# Reading a minibinder's interface with HypA

The starting design is a 92-residue minibinder with three helices. It lays its first helix across strands and loops of its target, the hydrogenase maturation nickel metallochaperone HypA from Actinomycetes.

Starting design: SSPEEIVQRRLRALKKRIENFMVKNEPLIQMRDDGDKKERIKKRKIKRVLRKAERLLRALREAEYVTKEELERAIEIFEELKEEEMEVLRGG

Target: MTTPLDGNVLAGALANLLVPDPTNLQARCTNCGQVAPIAEAVVYPDAPGLVARCRTCDHVLAAIVDDKDKTYLSLSGLSAIALPK

This is the structural model for those sequences.
Amino acid sequence: MTTPLDGNVLAGALANLLVPDPTNLQARCTNCGQVAPIAEAVVYPDAPGLVARCRTCDHVLAAIVDDKDKTYLSLSGLSAIALPK
Amino acid sequence: SSPEEIVQRRLRALKKRIENFMVKNEPLIQMRDDGDKKERIKKRKIKRVLRKAERLLRALREAEYVTKEELERAIEIFEELKEEEMEVLRGG
Repeated sequence: MTTPLDGNVLAGALANLLVPDPTNLQARCTNCGQVAPIAEAVVYPDAPGLVARCRTCDHVLAAIVDDKDKTYLSLSGLSAIALPK
Repeated sequence: SSPEEIVQRRLRALKKRIENFMVKNEPLIQMRDDGDKKERIKKRKIKRVLRKAERLLRALREAEYVTKEELERAIEIFEELKEEEMEVLRGG
């Protein structure tokens, strides 16, 4: 029986999001399956945040909201992101 | 474009703005509030604002016809909700 690990083991893989331009990373829309650079999303800057929608199907991919102390990021419409090695 | 087409284009844009407003604030509500009284109050205030936004969006979606005057009133209501949100997020 294999003992499960905690989320700290993801640190290395998740650190690969810290690239010079993360919007060049390929991501998959969970609704229509379109795979494209995040930069191709349609972004609505209706303050005080951002909503990104799929260029192909208009499904919400991601959202950012700035709070006084934190910035919250939602990636609910992205089913996958291709990370560099 | 006819006046009616202009109103319909503006109505579609408003509905999308309200949808975006609701979606971007959802993470604030979903993130756990672990006992800070200020954070619980902020979460409650944002929930209230989002419920008002949801009711406005539903009313616009269910309306068979929206006049220019009704559209302009809906925009005013939405702008008030955005001001309310900004006040909560600034901690004021």

On helix 1, Asn20 sits against HypA's Tyr44 and Val51, while Leu28 and Met31 meet its Tyr72. Helix 2 approaches HypA's acidic Asp67 loop, and helix 3 covers its Pro48. Below, residues belong to the binder unless assigned to the target, and each round alters the incumbent, the best design so far. All structures and binding effects are predictions and may be mistaken.

## Round 1

What does K82H do on helix 3?

Result: It ranks level with the incumbent and is not kept. Lys82's salt bridge to HypA's Asp46 gives way to a histidine hydrogen bond with the backbone of target Ala47. One polar contact may roughly replace the other.

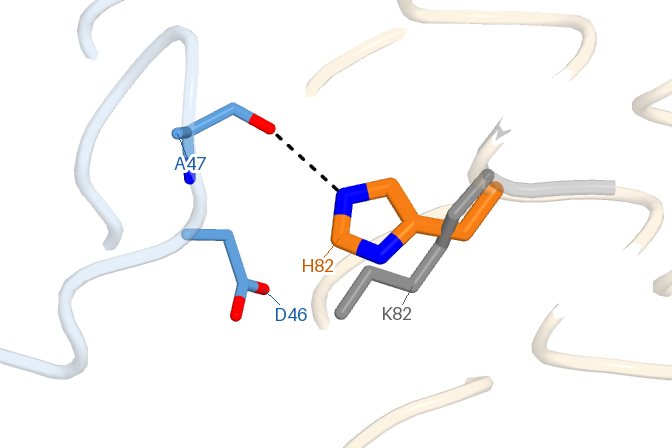
K82H beside target Asp46 and Ala47, with the old side chain gray, the new one orange and target residues blue. In every panel, a dashed line is a polar contact in that particular model; only those that persist from model to model count as bonds in the text.

## Round 2

How does L89V, a shorter side chain on helix 3, compare?

Result: Computed binding holds steady, and Leu89 stays. Leucine touches HypA's Pro48 and shares a backbone hydrogen bond with its Lys68, whereas valine only grazes the Lys68 loop. New contacts elsewhere, including a salt bridge from Arg32 to target Asp67, may compensate.

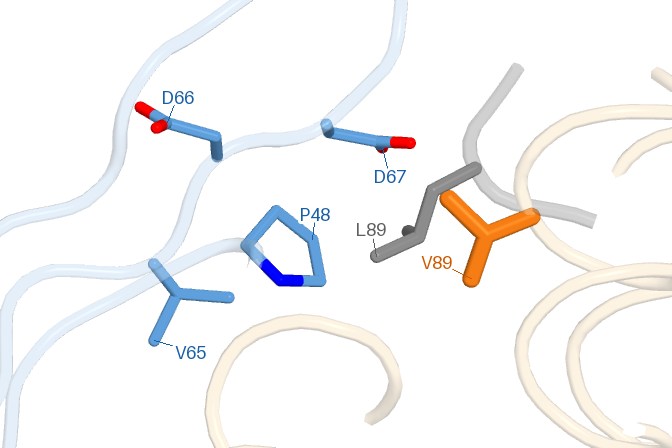
L89V with target Pro48, Val65, Asp66 and Asp67.

## Round 3

What follows from L28E on helix 1?

Result: The variant ranks far worse and is dropped. Leu28 nestles against HypA's Val65, Asp67 and Tyr72, but with glutamate the binder cannot be placed reliably. A negative charge probably suits neither the greasy surface nor the neighbouring aspartate.

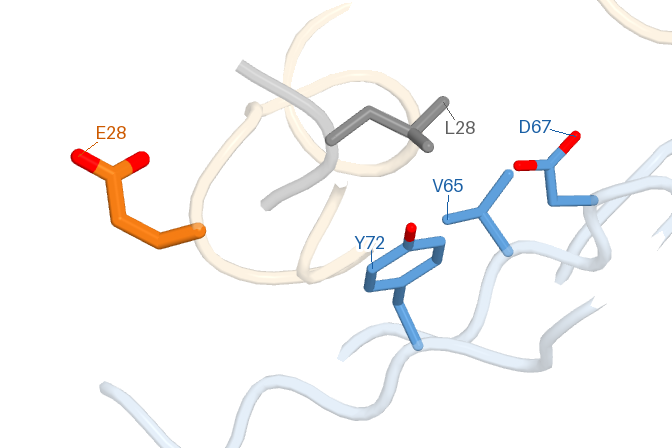
L28E laid onto the earlier design's pose, with target Val65, Asp67 and Tyr72.

## Round 4

How does the helix 1 pair N20I+L28H fare?

Result: It scores far below the incumbent, which stays. No dependable pose emerges. Isoleucine cannot reproduce Asn20's hydrogen bond to HypA's Arg53, and histidine is more polar than the leucine beside target Val65. Either change, or both, could be responsible.

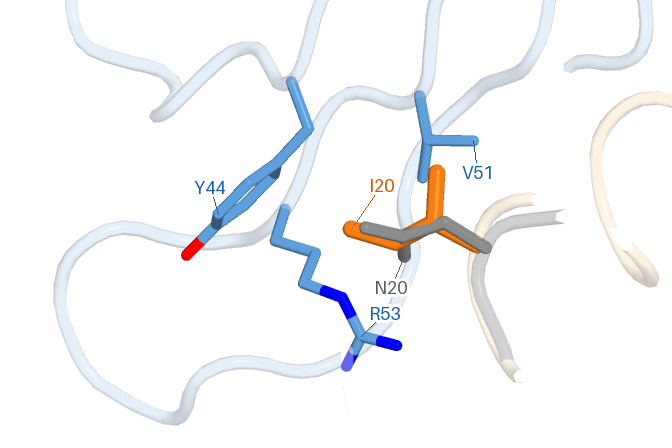
N20I laid onto the earlier design's pose, with target Tyr44, Val51 and Arg53.

## Round 5

Does A74G on helix 3 matter?

Result: The ranking is about the same, so Ala74 remains. Neither residue keeps contact with HypA. Glycine generally destabilizes helices, but no cost shows here.

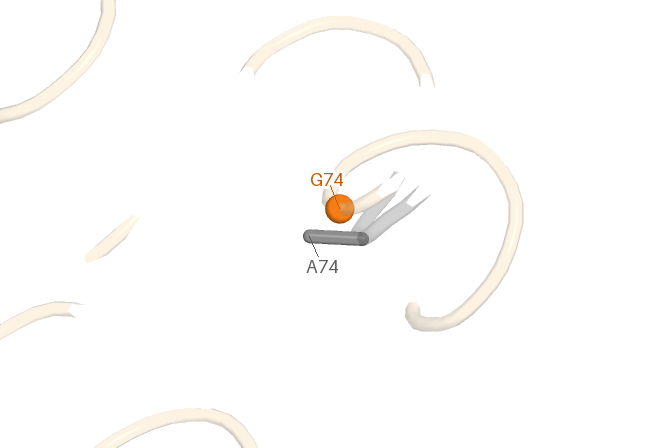
A74G, with no target residue near enough to draw.

## Round 6

What is the effect of K16M on helix 1?

Result: The modelled interaction is essentially unchanged, and Lys16 stays. Methionine still lies against HypA's Tyr44 and Arg53 but loses the salt bridge to its Asp58. This suggests that a long side chain can serve here without a charge.

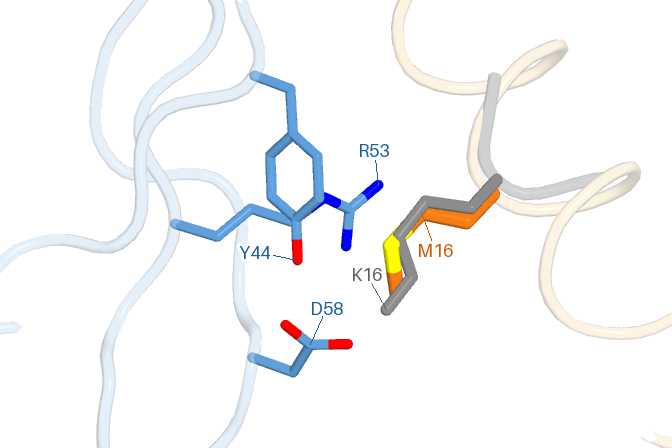
K16M with target Tyr44, Arg53 and Asp58.

## Round 7

Where does N20M rank?

Result: Far below the incumbent, so Asn20 is retained. Asparagine fits against HypA's Tyr44 and Val51 while hydrogen-bonding to its Arg53; the methionine variant has no trustworthy placement. Both replacements tried here are nonpolar, suggesting a need for a compact polar group, though only this round isolates the position.

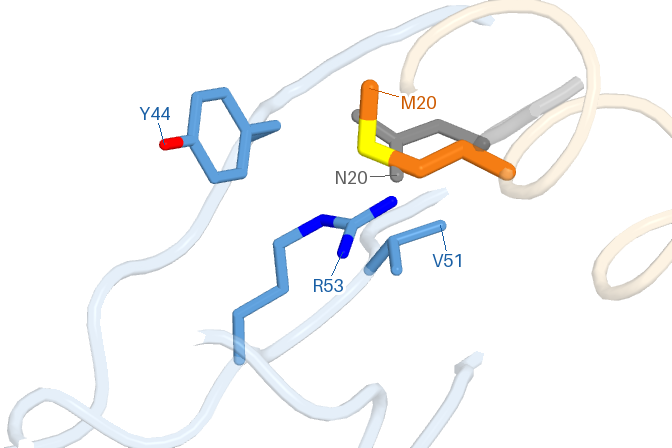
N20M with target Tyr44, Val51 and Arg53.

## Round 8

What happens with P27L on helix 1?

Result: Computed binding goes up, making this the new incumbent. Proline only brushes HypA's Tyr72 and Ser74, while leucine settles against both and reaches target Val65. Nearby, Lys24 gains hydrogen bonds to the backbone of target Asp46 and Ala47, although Arg17 loses its salt bridge to that aspartate.

Leucine probably fills space over the target's strands. It also restores the backbone NH that proline lacks, which may steady the helix.

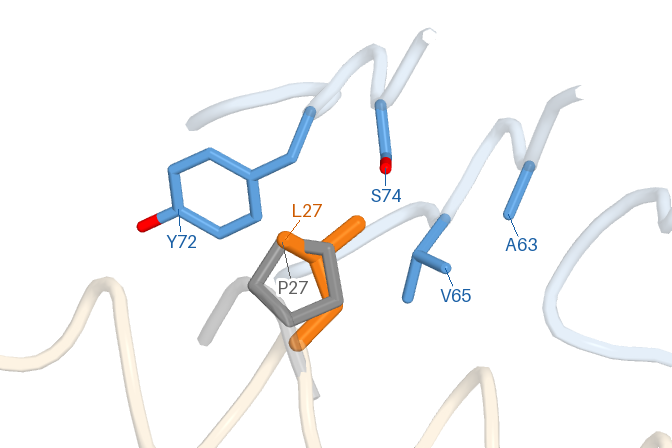
P27L with target Ala63, Val65, Tyr72 and Ser74.

## Round 9

What does R32Y do in the loop after helix 1?

Result: The modelled interaction gets stronger, and the change is carried forward. Arg32 forms a salt bridge with HypA's Asp67; tyrosine hydrogen-bonds to that residue and also leans on target Tyr72. Its advantage may lie in serving a polar and an aromatic neighbour at once. Arg17 also regains its salt bridge to target Asp46.

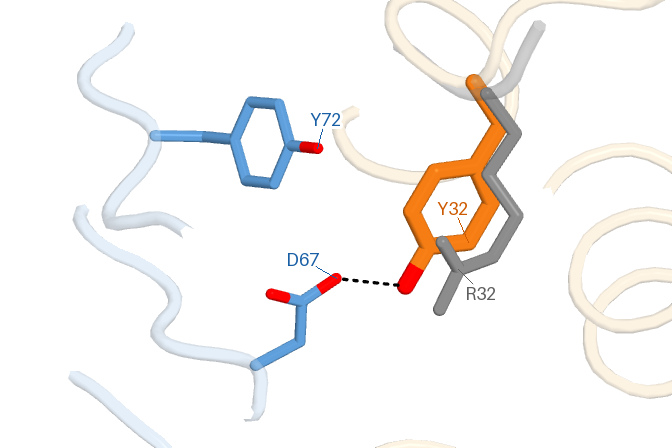
R32Y with target Asp67 and Tyr72.

## Round 10

How does R17K+K42T, spanning helices 1 and 2, compare?

Result: Computed binding goes down, and neither change is kept. Arg17 pairs with HypA's Asp46, and Lys42 with its Asp67 and Asp69, but neither replacement holds a lasting contact. Losing salt bridges to both acidic loops is the likely cost, though the two changes cannot be weighed separately.

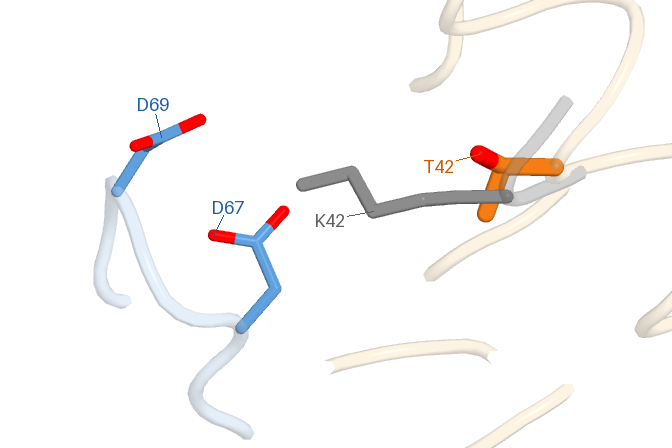
K42T with target Asp67 and Asp69.

## Round 11

What comes of G92N at the C-terminus?

Result: It scores alongside the incumbent and is set aside. Neither glycine nor asparagine engages HypA consistently from this position.

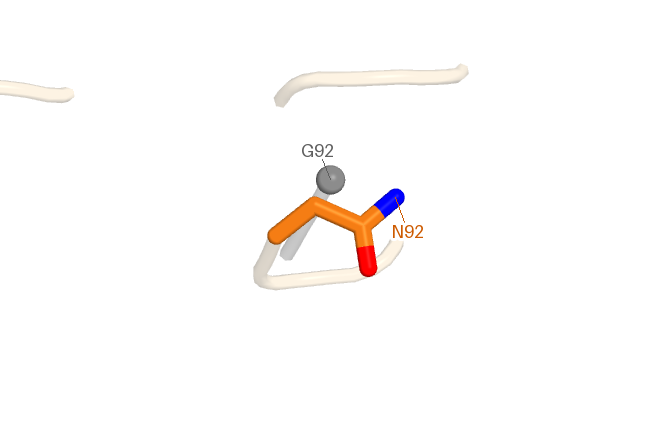
G92N, with no target residue within drawing range.

## Round 12

And what of G91M+G92N?

Result: The pair ranks better and joins the incumbent. Where the glycines make no stable contact, Met91 skims HypA's Lys68 and Asn92 hydrogen-bonds to it. Lys38 replaces Lys42 as the partner of target Asp69, and Met86 gains contact with target Pro48.

Since G92N alone is neutral, methionine may help by making the tail less flexible and positioning the asparagine. G91M is not tested alone, so the need for Asn92 is uncertain.

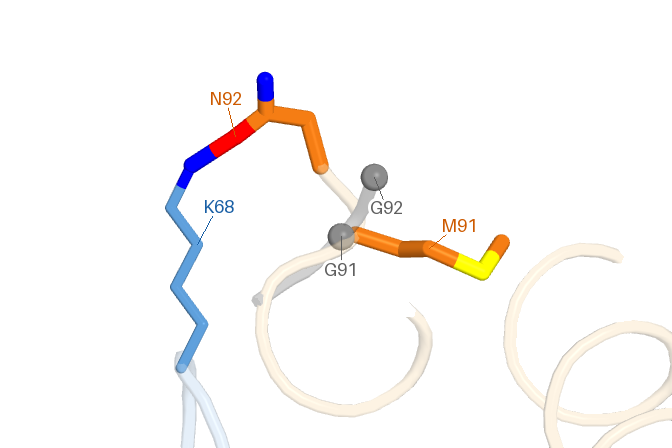
G91M+G92N near target Lys68, with the old binder laid onto the new pose.

## Round 13

How does E85T on helix 3 fare?

Result: It scores above the incumbent and takes its place. Both glutamate and threonine touch HypA's Pro48, but now Phe21 and Lys24 also close around that ring, and Arg17 rests against target Asp46. A smaller, uncharged side chain may let this target loop seat more snugly.

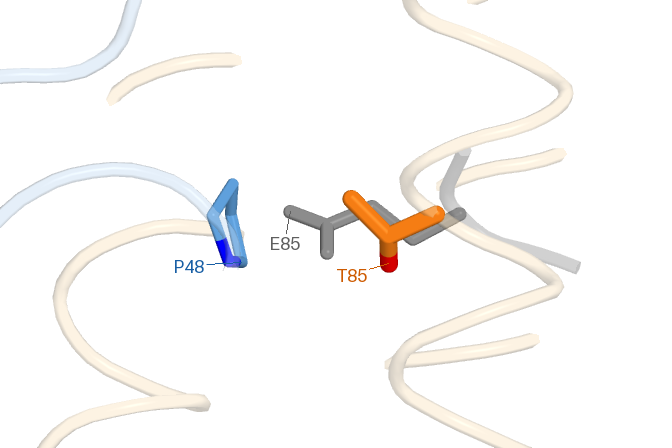
E85T with target Pro48.

## Round 14

Does R90M on helix 3 shift the ranking?

Result: Not appreciably, so Arg90 stays. Arginine and methionine each make only glancing contact with HypA's Lys68, apparently too little for charge to matter.

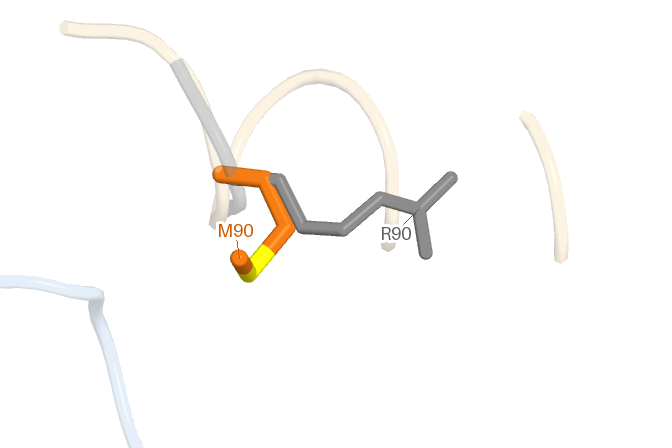
R90M, with no target residue close enough to show.

## Round 15

What does E39D+R90Q do on helices 2 and 3?

Result: Computed binding is about the same, and the incumbent stands. Glu39 hardly reaches HypA's Tyr72, and the shorter aspartate has no regular partner. Gln90, like arginine, merely brushes target Lys68. Both positions appear peripheral.

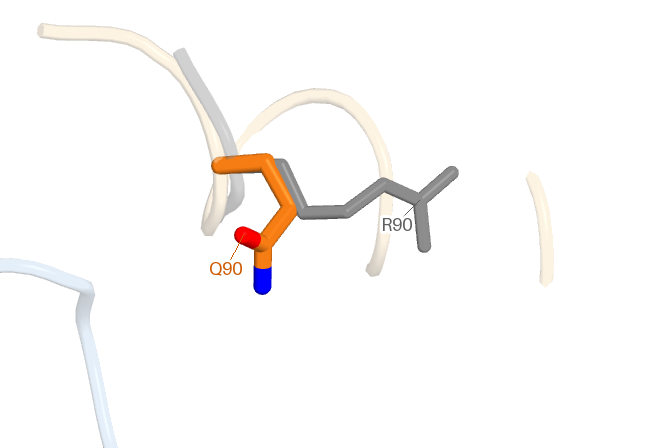
R90Q, with no target residue near enough to draw.

## Round 16

What follows from S2T near the N-terminus?

Result: The variant ranks about even, and Ser2 is kept. Neither side chain maintains contact with HypA, so the extra methyl group presumably has nothing to meet.

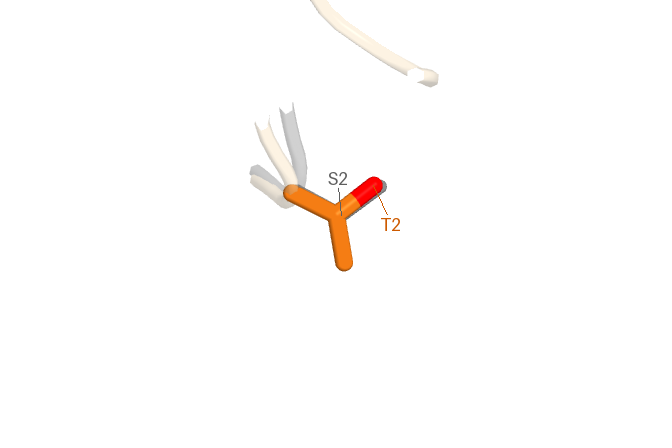
S2T, with no target residue within drawing range.

## What HypA wants from a binder

The best design overall comes from round 13. It carries P27L+R32Y+E85T+G91M+G92N, ranks far better than the start and has a confidently predicted interface.

Final design: SSPEEIVQRRLRALKKRIENFMVKNELLIQMYDDGDKKERIKKRKIKRVLRKAERLLRALREAEYVTKEELERAIEIFEELKEETMEVLRMN

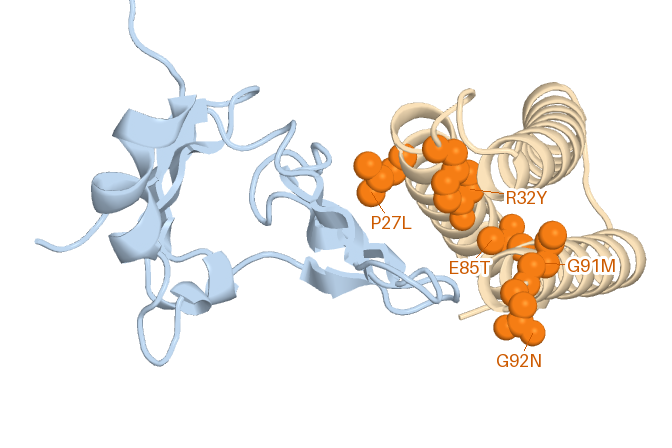
The final complex, with the target pale blue, the binder pale orange and side chains that differ from the start as orange spheres.

The predictions favor an interface built on helix 1. Position 20 suits a compact polar side chain that can hydrogen-bond to HypA's Arg53. Leucines at 27 and 28 cover the strand surface around target Val65 and Tyr72, and tyrosine at 32 extends that cover while bonding to target Asp67.

Around this core, they favor positive side chains that reach HypA's acidic loops, as Arg17 and Lys42 do. A small neutral residue at 85 is preferred where Phe21, Lys24, Met86 and Leu89 surround target Pro48, as is a Met91 and Asn92 tail beside target Lys68.

The changes to avoid, by these predictions, are a negative charge at 28, a long nonpolar side chain at 20, and the joint loss of the salt bridges at 17 and 42. The replacements tried at 2, 16, 39, 74, 82, 89 and 90 make little difference to computed binding.